Engineer: What surface does the binder cover on this target, a barrier-to-autointegration factor-like protein from Eumetazoa?

Analyst: A patch of helices and neighbouring loops, including the end of the chain. All structures and binding effects here are computed, not measured, and may be mistaken.

Engineer: The target sequence is: MTLDCLVQQLYRSRSKRETNLLYSICTTDWKSLISDQITEKLLFQLIYISTLETKVSAAMSSTSQKHKNFVSEPMGDKSVNELAGIGEVLSKRLEAKGFDKAFVVLGQFLVLKKHKELFIDWMKDICQANSKQASECYQCISDWCDEFL

The starting minibinder, 69 residues long, is: MSEVEQFFAMYARMGLQSPEGFAQAQALAETFAESKNPEARRMGIEFLNMSDDEKRAYMRRMVEEADNQ

The two are predicted to dock like this:
């Protein structure tokens, strides 16, 4: 991987700290600095940190990918499992309570008048979702409504 | 049938089965009446202006249309 490729990858990072350091790297003639060894160590350290943040973002993006997939099209007859934040365990709990389709969960959201805290509390009560899971599901349905409803 | 109509038909079916389902269909219509989607807004307002008997007739018609799709 060339330095130019790594610099472009850092630009896609949205970290303010990395953006500021990346800007400095891109505007600096680093080959003319005091020592190539010192400069290379600093650049390697920055690239290593950015690589770790990218790997963490990629792991977290599997939940973000469910969100993106769900809000990209009409809901139809999709299973409740396709909602972001709802994995196999939560989907089975919801199904046992009669919430087997995403549209039934959407209906509950609309009956609660789109109130965030009421919907999150409902998720915690009905399927024992934690705060993160309930918030991800809320955001997924809310964003779908903003696009299609 | 539009996607908005298909979605409402799912709630119309439940609305014909129980008082709880009927109340949910009315709450959905209230939310639709505030929607930025003009079809949903019109549908919600029209439904809320109906009597309960007219609402049931409307819901029955929506379910029949959805079943014929």
């Amino acid at each position: 991987m060339t330095l130019d490729c790594l610099v472009q990858q850092l630009y896609r990072s949205r970290s303010k700290r990395e953006t500021n350091l990346l800007y400095s790297i891109c505007t600096t003639d680093w080959k003319s600095l005091i020592s190539d060894q010192i400069t290379e160590k600093l650049l390697f350290q920055l690239i290593y940190i950015s690589t770790l943040e990218t790997k963490v973002s990629a792991a977290m993006s599997s939940t973000s990918q469910k969100h993106k997939n769900f809000v990209s099209e009409p809901m139809g007859d999709k299973s409740v499992n396709e909602l972001a934040g709802i994995g196999e365990v939560l989907s089975k709990r919801l199904e046992a309570k009669g919430f087997d389709k995403a549209f039934v969960v959407l209906g509950q959201f609309l009956v609660l008048k789109k109130h965030k805290e009421l919907f999150i509390d409902w998720m915690k009560d009905i399927c024992q979702a934690n705060s993160k899971q309930a918030s991800e599901c809320y955001q997924c349905i809310s964003d779908w409504c903003d696009e299609f409803l | 049938m539009s996607e908005v109509e298909q979605f409402f038909a799912m709630y119309a079916r439940m609305g014909l089965q129980s008082p709880e389902g009927f109340a949910q269909a009315q709450a959905l219509a209230e939310t639709f009446a505030e929607s930025k989607n003009p079809e949903a807004r019109r549908m919600g307002i029209e439904f809320l202006n109906m009597s309960d008997d007219e609402k049931r007739a409307y819901m029955r018609r929506m379910v029949e249309e959805a079943d014929n799709q």

What happens to affinity when M10I+E30A is introduced into the binder?

Analyst: Predicted affinity falls. These swaps put a branched side chain in binder helix 1 and remove a charge from helix 2. Neither the start nor the variant has a reliable placement on the target, so contacts can't explain it.

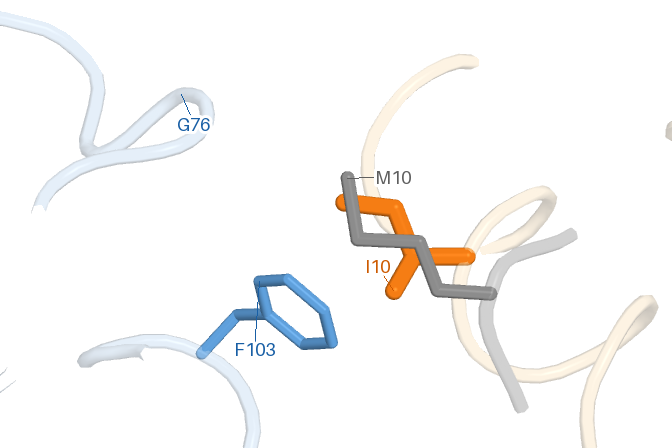
M10I near target Gly76 and Phe103, with the old side chain gray, the new one orange and target residues blue. The close-ups each come from a single predicted structure, whose polar contacts are dashed; the text counts only contacts that most of the models share.

Engineer: Tell me if S35D compromises binding.

Analyst: Yes, predicted binding is compromised. A binder loop gains a negative charge, but the complex remains too uncertain to interpret.

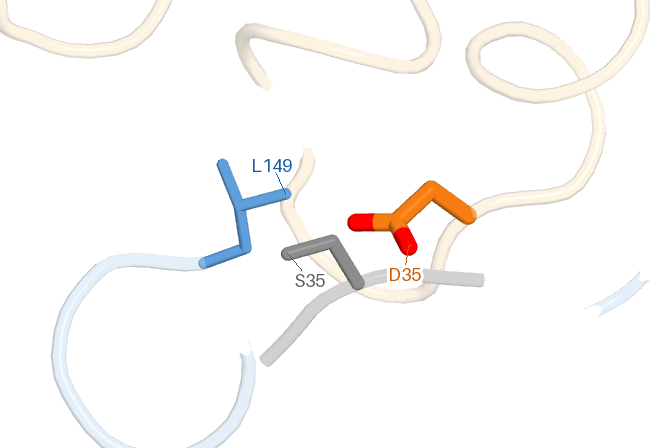
S35D near target Leu149.

Engineer: Hypothetically, would N37G make this binder worse or better?

Analyst: Worse, by prediction. Glycine may make that same loop more flexible, though there is still no dependable pose to judge from.

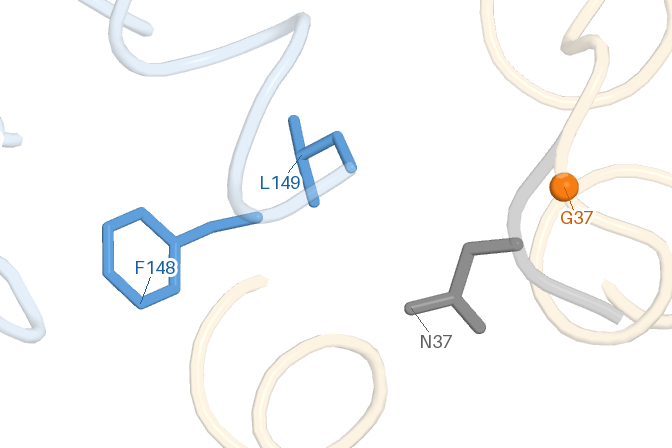
N37G near target Phe148 and Leu149.

Engineer: Does Y11L+A27V affect how it binds?

Analyst: It seems to: modelled binding weakens. Binder helix 1 loses an aromatic ring and helix 2 gains bulk, with no credible interface emerging. The start remains the current lead.

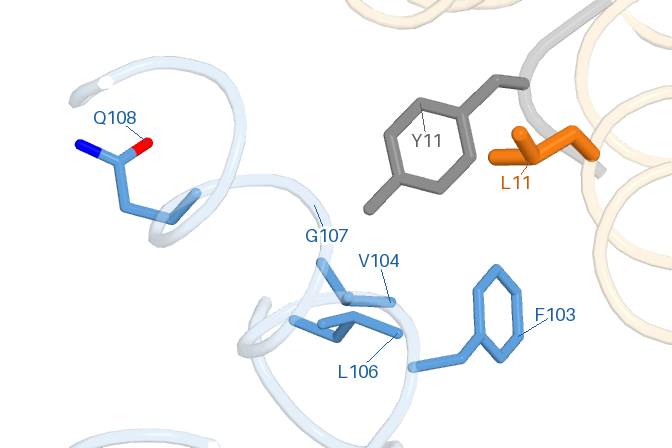
Y11L near target Phe103, Val104 and Gly107.

Engineer: Can the L28I variant out-bind the current lead?

Analyst: Yes, by a wide predicted margin. The binder now takes up a well-defined position, with Ile28 in helix 2 resting against target Leu110 and Val111. Isoleucine is the same size as leucine but branches nearer the backbone, so its shape may fit these hydrophobic neighbours better. L28I is carried forward.

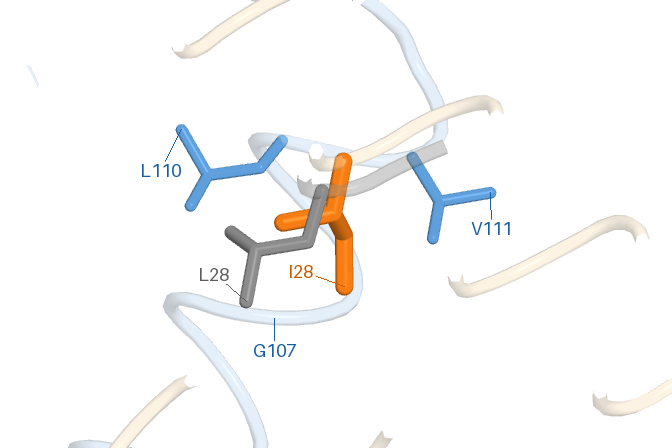
L28I near target Gly107, Leu110 and Val111.

Engineer: In the model, does E3S tighten or loosen the complex?

Analyst: It loosens it. Binder Glu3, early in helix 1, lies against target Pro74, and with serine the whole placement becomes uncertain. Serine may be too short to reach, although that one contact hardly explains losing the pose.

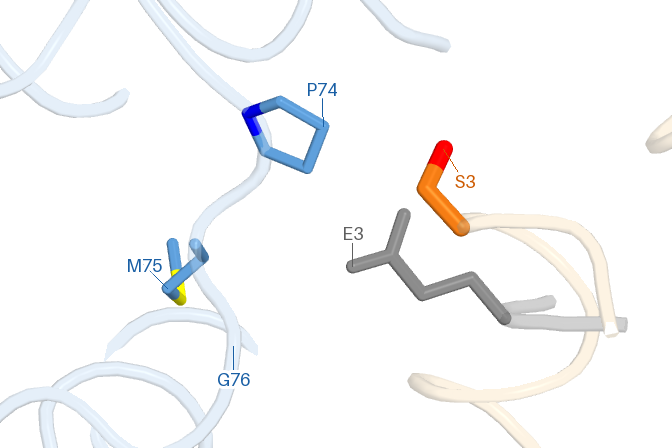
E3S near target Pro74, Met75 and Gly76.

Engineer: What does Y11A do to affinity?

Analyst: Predicted affinity falls. Binder Tyr11 covers target Gly107, whereas alanine makes no lasting contact. Binder Ala27 also loses target Val111, and binder Thr31 its packing against target Leu110. Glycine leaves room on a helix surface, which a ring probably fills better than a methyl group.

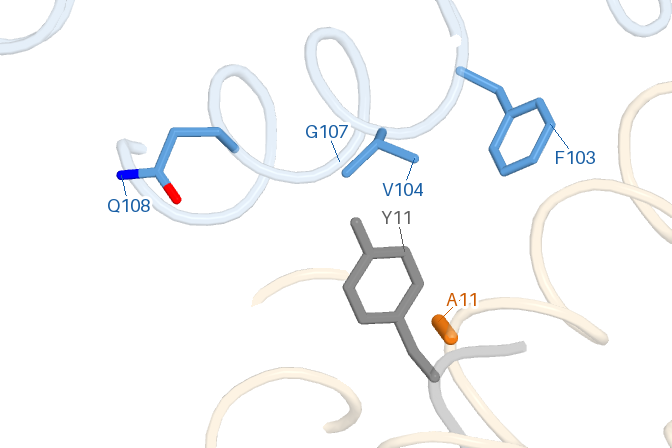
Y11A near target Phe103, Gly107 and Gln108.

Engineer: Does S35V compromise binding?

Analyst: Yes, in the prediction. Binder Ser35 hydrogen-bonds to the backbone of Leu149, the target's last residue. Valine has no hydroxyl and only grazes target Lys114 and Leu149, so the lost bond is a likely cause.

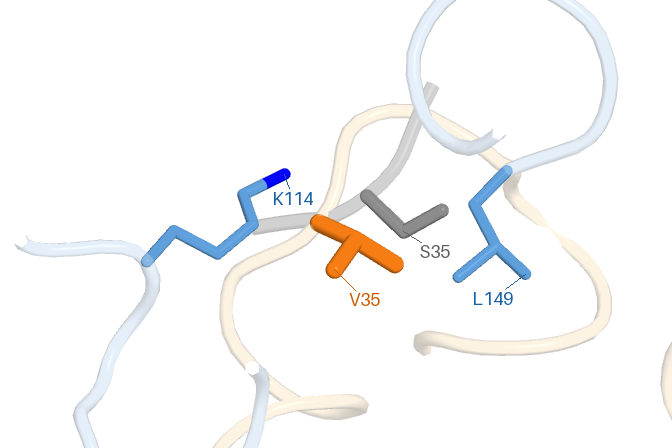
S35V near target Lys114 and Leu149.

Engineer: Would E3K+F7Y+A40L make the binder worse or better?

Analyst: Worse, the model says. Binder Phe7 in helix 1 nestles among target Phe103, Leu106 and Leu110, while Tyr7 meets Trp144 instead. Binder Lys3 loses target Pro74, and binder Leu40 in helix 3 loses alanine's faint touch on target Leu149.

The binder shifts: its Met14 gains target Phe103 and Val104, and its Gln24 bonds to the Val104 backbone, but its Thr31 and Asn37 give up contacts. A hydroxyl may suit Phe7's hydrophobic surroundings poorly, though no swap is isolated.

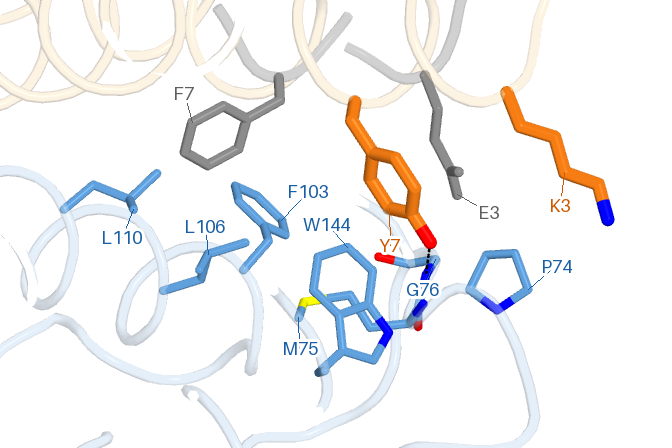
F7Y and E3K near target Pro74, Phe103, Leu110 and Trp144.

Engineer: Tell me whether A27H+I28K+E30A affects binding.

Analyst: It seems to: predicted binding weakens sharply, and no trustworthy pose survives. In binder helix 2, Ala27 and Ile28 had covered target Val111, Ile28 also Leu110, and Glu30 had formed a salt bridge with target Lys113. Putting polar bulk on a hydrophobic patch and removing the acid could both hurt.

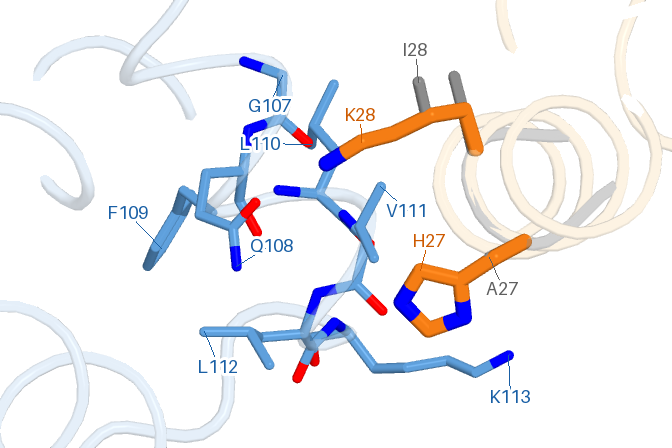
I28K and A27H, laid onto the earlier pose, near target Leu110, Val111 and Lys113.

Engineer: Can Y11F+E30D+A40Q out-bind the current lead?

Analyst: Yes, it is predicted to. Binder Phe11 keeps tyrosine's contact with target Gly107 and adds Phe103. Binder Asp30 preserves the salt bridge to target Lys113, which binder Glu34 now joins. Binder Gln40 lies along target Leu149 and hydrogen-bonds to its backbone, where alanine only brushed it.

Meanwhile binder Phe7 trades target Phe103 for Leu149, and binder Ser35 and Asn37 release Leu149. The less polar ring and the longer hydrogen-bonding side chain may both help, but the credit can't be divided. All three swaps stay.

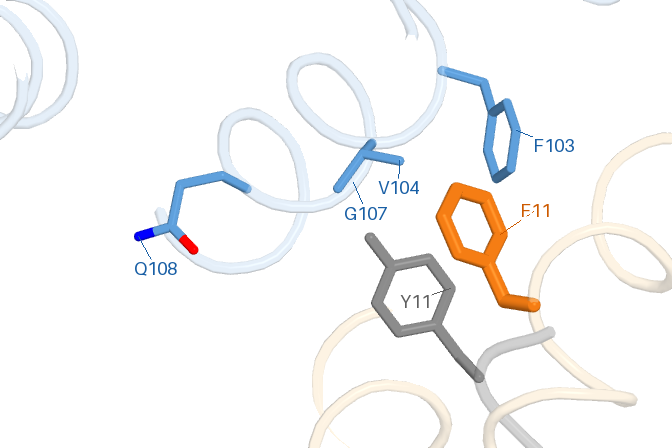
Y11F near target Phe103, Val104 and Gly107.

Engineer: Does M14F+A27V tighten or loosen the modelled complex?

Analyst: It loosens it greatly. In helix 1, binder Phe14 meets target Val104 in place of methionine's light touch on Phe103. Binder Val27 adds target Leu110 to Val111, and binder Met10 and Gln24 gain contacts too. However, binder Phe7 loses target Leu110, and binder Thr31 loses both its bond to that residue's backbone and its contact with target Lys113. The added bulk may prop the helices out of position.

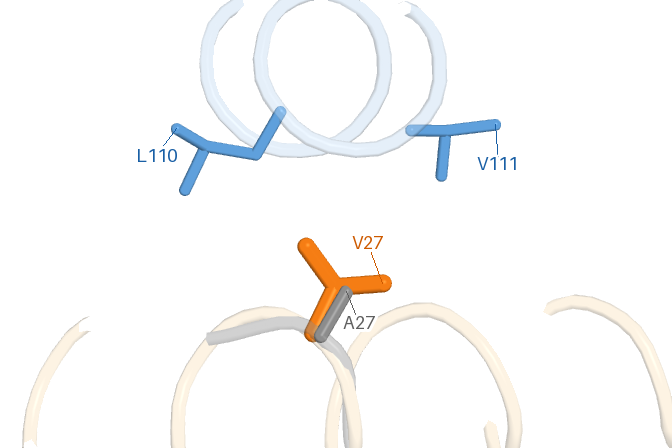
A27V near target Leu110 and Val111, with the old binder laid onto the new pose.

Engineer: What happens to affinity with M1Q+Q26N?

Analyst: Predicted affinity rises markedly. Neither position, at the binder's tip and in helix 2, touches the target steadily before or after, so direct contacts don't explain it. The binder does reseat: its Met10 gains target Gly76 and Asp77, and its Phe11 gains Leu106. Its Phe7 leaves target Leu110 and Leu149, and its Thr31 drops the bond to the Leu110 backbone. The effect is presumably indirect, and both swaps join the current lead.

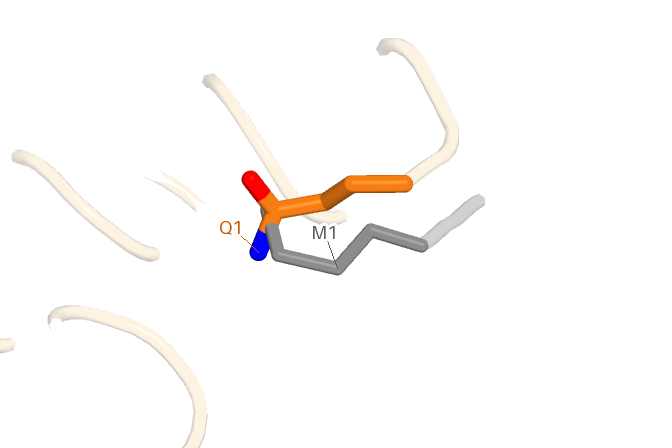
M1Q, with the old binder laid onto the new pose and no target residue close enough to draw.

Engineer: Tell me if I28W+F32V compromises binding.

Analyst: Yes, severely in the model, which can no longer place the binder with confidence. In helix 2, binder Ile28 had been contacting target Leu110 and Leu149, and binder Phe32 also Leu149. Tryptophan may crowd that spot while valine leaves a gap beside it.

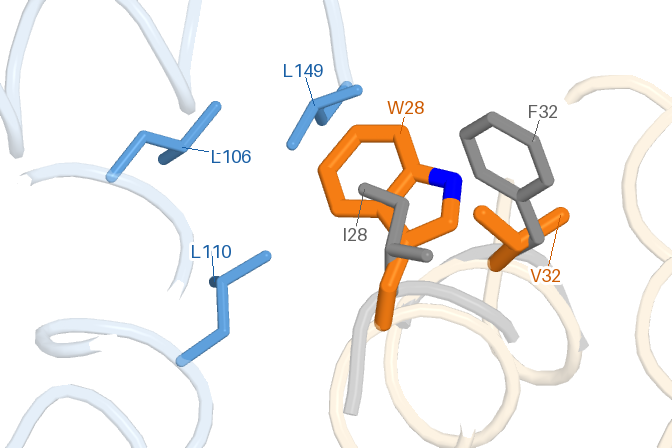
I28W and F32V, laid onto the earlier pose, near target Leu106, Leu110 and Leu149.

Engineer: Would M10P+Q24S+Q40V leave it worse or better?

Analyst: Much worse, by prediction. Binder Pro10 keeps target Phe103 but loses Gly76 and Asp77. Binder Gln24 and Gln40 had hydrogen-bonded to the backbones of target Val104 and Phe148, whereas Ser24 and Val40 merely skim Val111 and Leu149. The pose moves, with binder Phe7 and Ile28 gaining contacts and Phe11, Met14 and Ala27 losing some. The missing bonds and proline's disruption of helix 1 are all plausible causes.

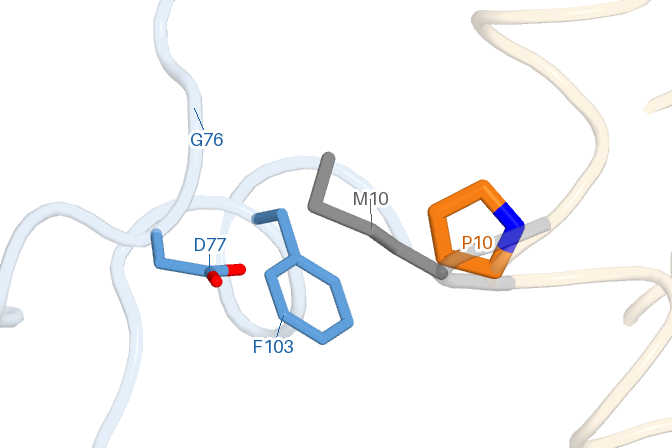
M10P near target Gly76, Asp77 and Phe103.

Engineer: Does Q24D alone affect binding?

Analyst: It appears to: predicted binding weakens greatly. Binder Gln24, in helix 2, lies over target Gly107 and bonds to the Val104 backbone, while Asp24 contacts Val111 instead. As the binder slides, its Phe7 and Thr31 regain contacts, but its Met10 loses target Gly76 and Asp77, and its Ala27 loses Leu110. Glutamine's reach and donor amide probably matter, since neither aspartate nor serine keeps the bond.

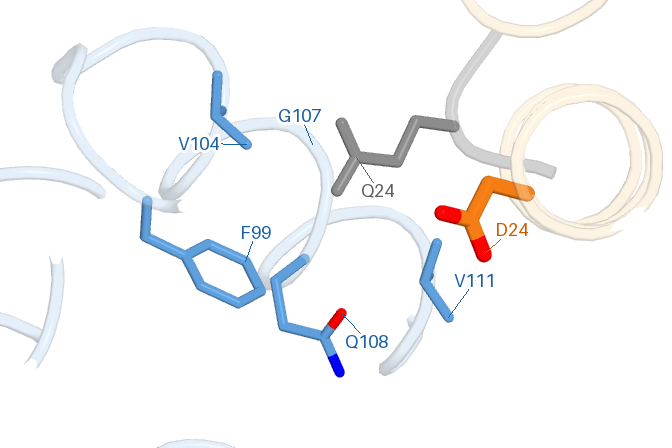
Q24D near target Val104, Gly107 and Val111.

Engineer: Can F7P+A27I+S35D out-bind the current lead?

Analyst: No, it is predicted to fall far short, with no reliable pose. Binder Phe7 had rested against target Leu106 and Trp144, binder Ala27 against Leu110 and Val111, and binder Ser35 lightly against Leu149. Proline removes a ring and may distort helix 1, isoleucine may crowd, and aspartate could be repelled by the target's terminal carboxylate. Their shares can't be separated.

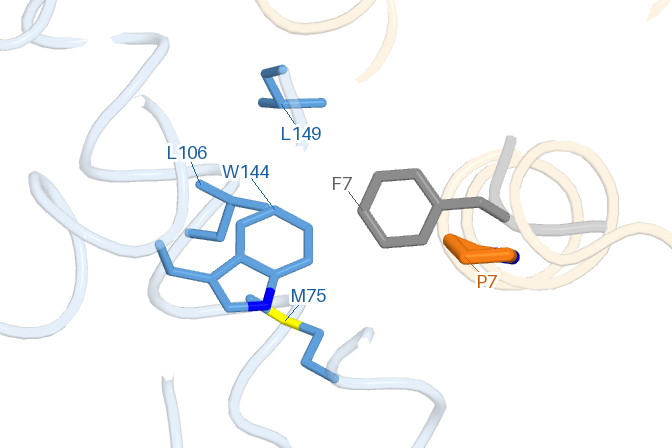
F7P, laid onto the earlier pose, near target Leu106, Trp144 and Leu149.

Engineer: Which design comes out best overall?

Analyst: The one carrying M1Q+Y11F+Q26N+L28I+E30D+A40Q. It has a confident modelled interface and is predicted to bind far better than the start.

Its sequence is: QSEVEQFFAMFARMGLQSPEGFAQANAIADTFAESKNPEQRRMGIEFLNMSDDEKRAYMRRMVEEADNQ

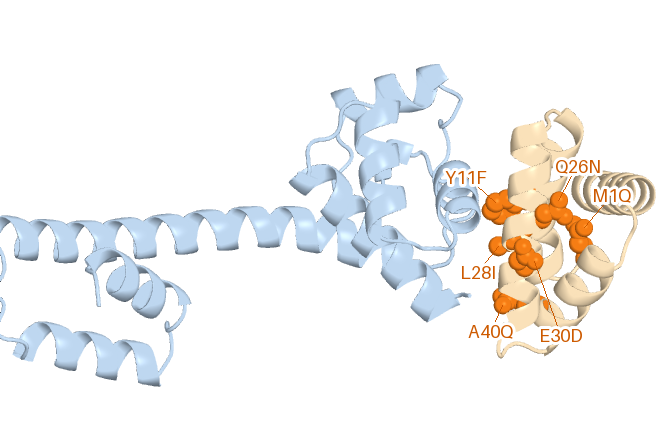
The final complex, target pale blue and binder pale orange, with side chains that differ from the start as orange spheres.

Engineer: So what does this target want from a binder?

Analyst: The predictions favor well-fitted hydrophobic side chains. From binder helix 1, Phe7 meets target Leu106 and Trp144, and Phe11 covers Phe103, Leu106 and Gly107. Binder Met10 and Met14 flank target Phe103, with Met10 also reaching the Gly76 loop. From helix 2, a small Ala27 fits against target Leu110 and Val111, while Ile28, Thr31 and Phe32 gather around target Leu149, the first two also touching Leu110.

They also favor polar anchors: glutamines at binder positions 24 and 40 for the backbones of target Val104 and Phe148, and an acid at 30 for target Lys113.

The clearest single-swap evidence supports isoleucine at binder position 28 and glutamine at 24, and argues against alanine at 11. From combined swaps, and so less certainly, the predictions discourage proline in helix 1, larger side chains at 27, and charge or great bulk at 28.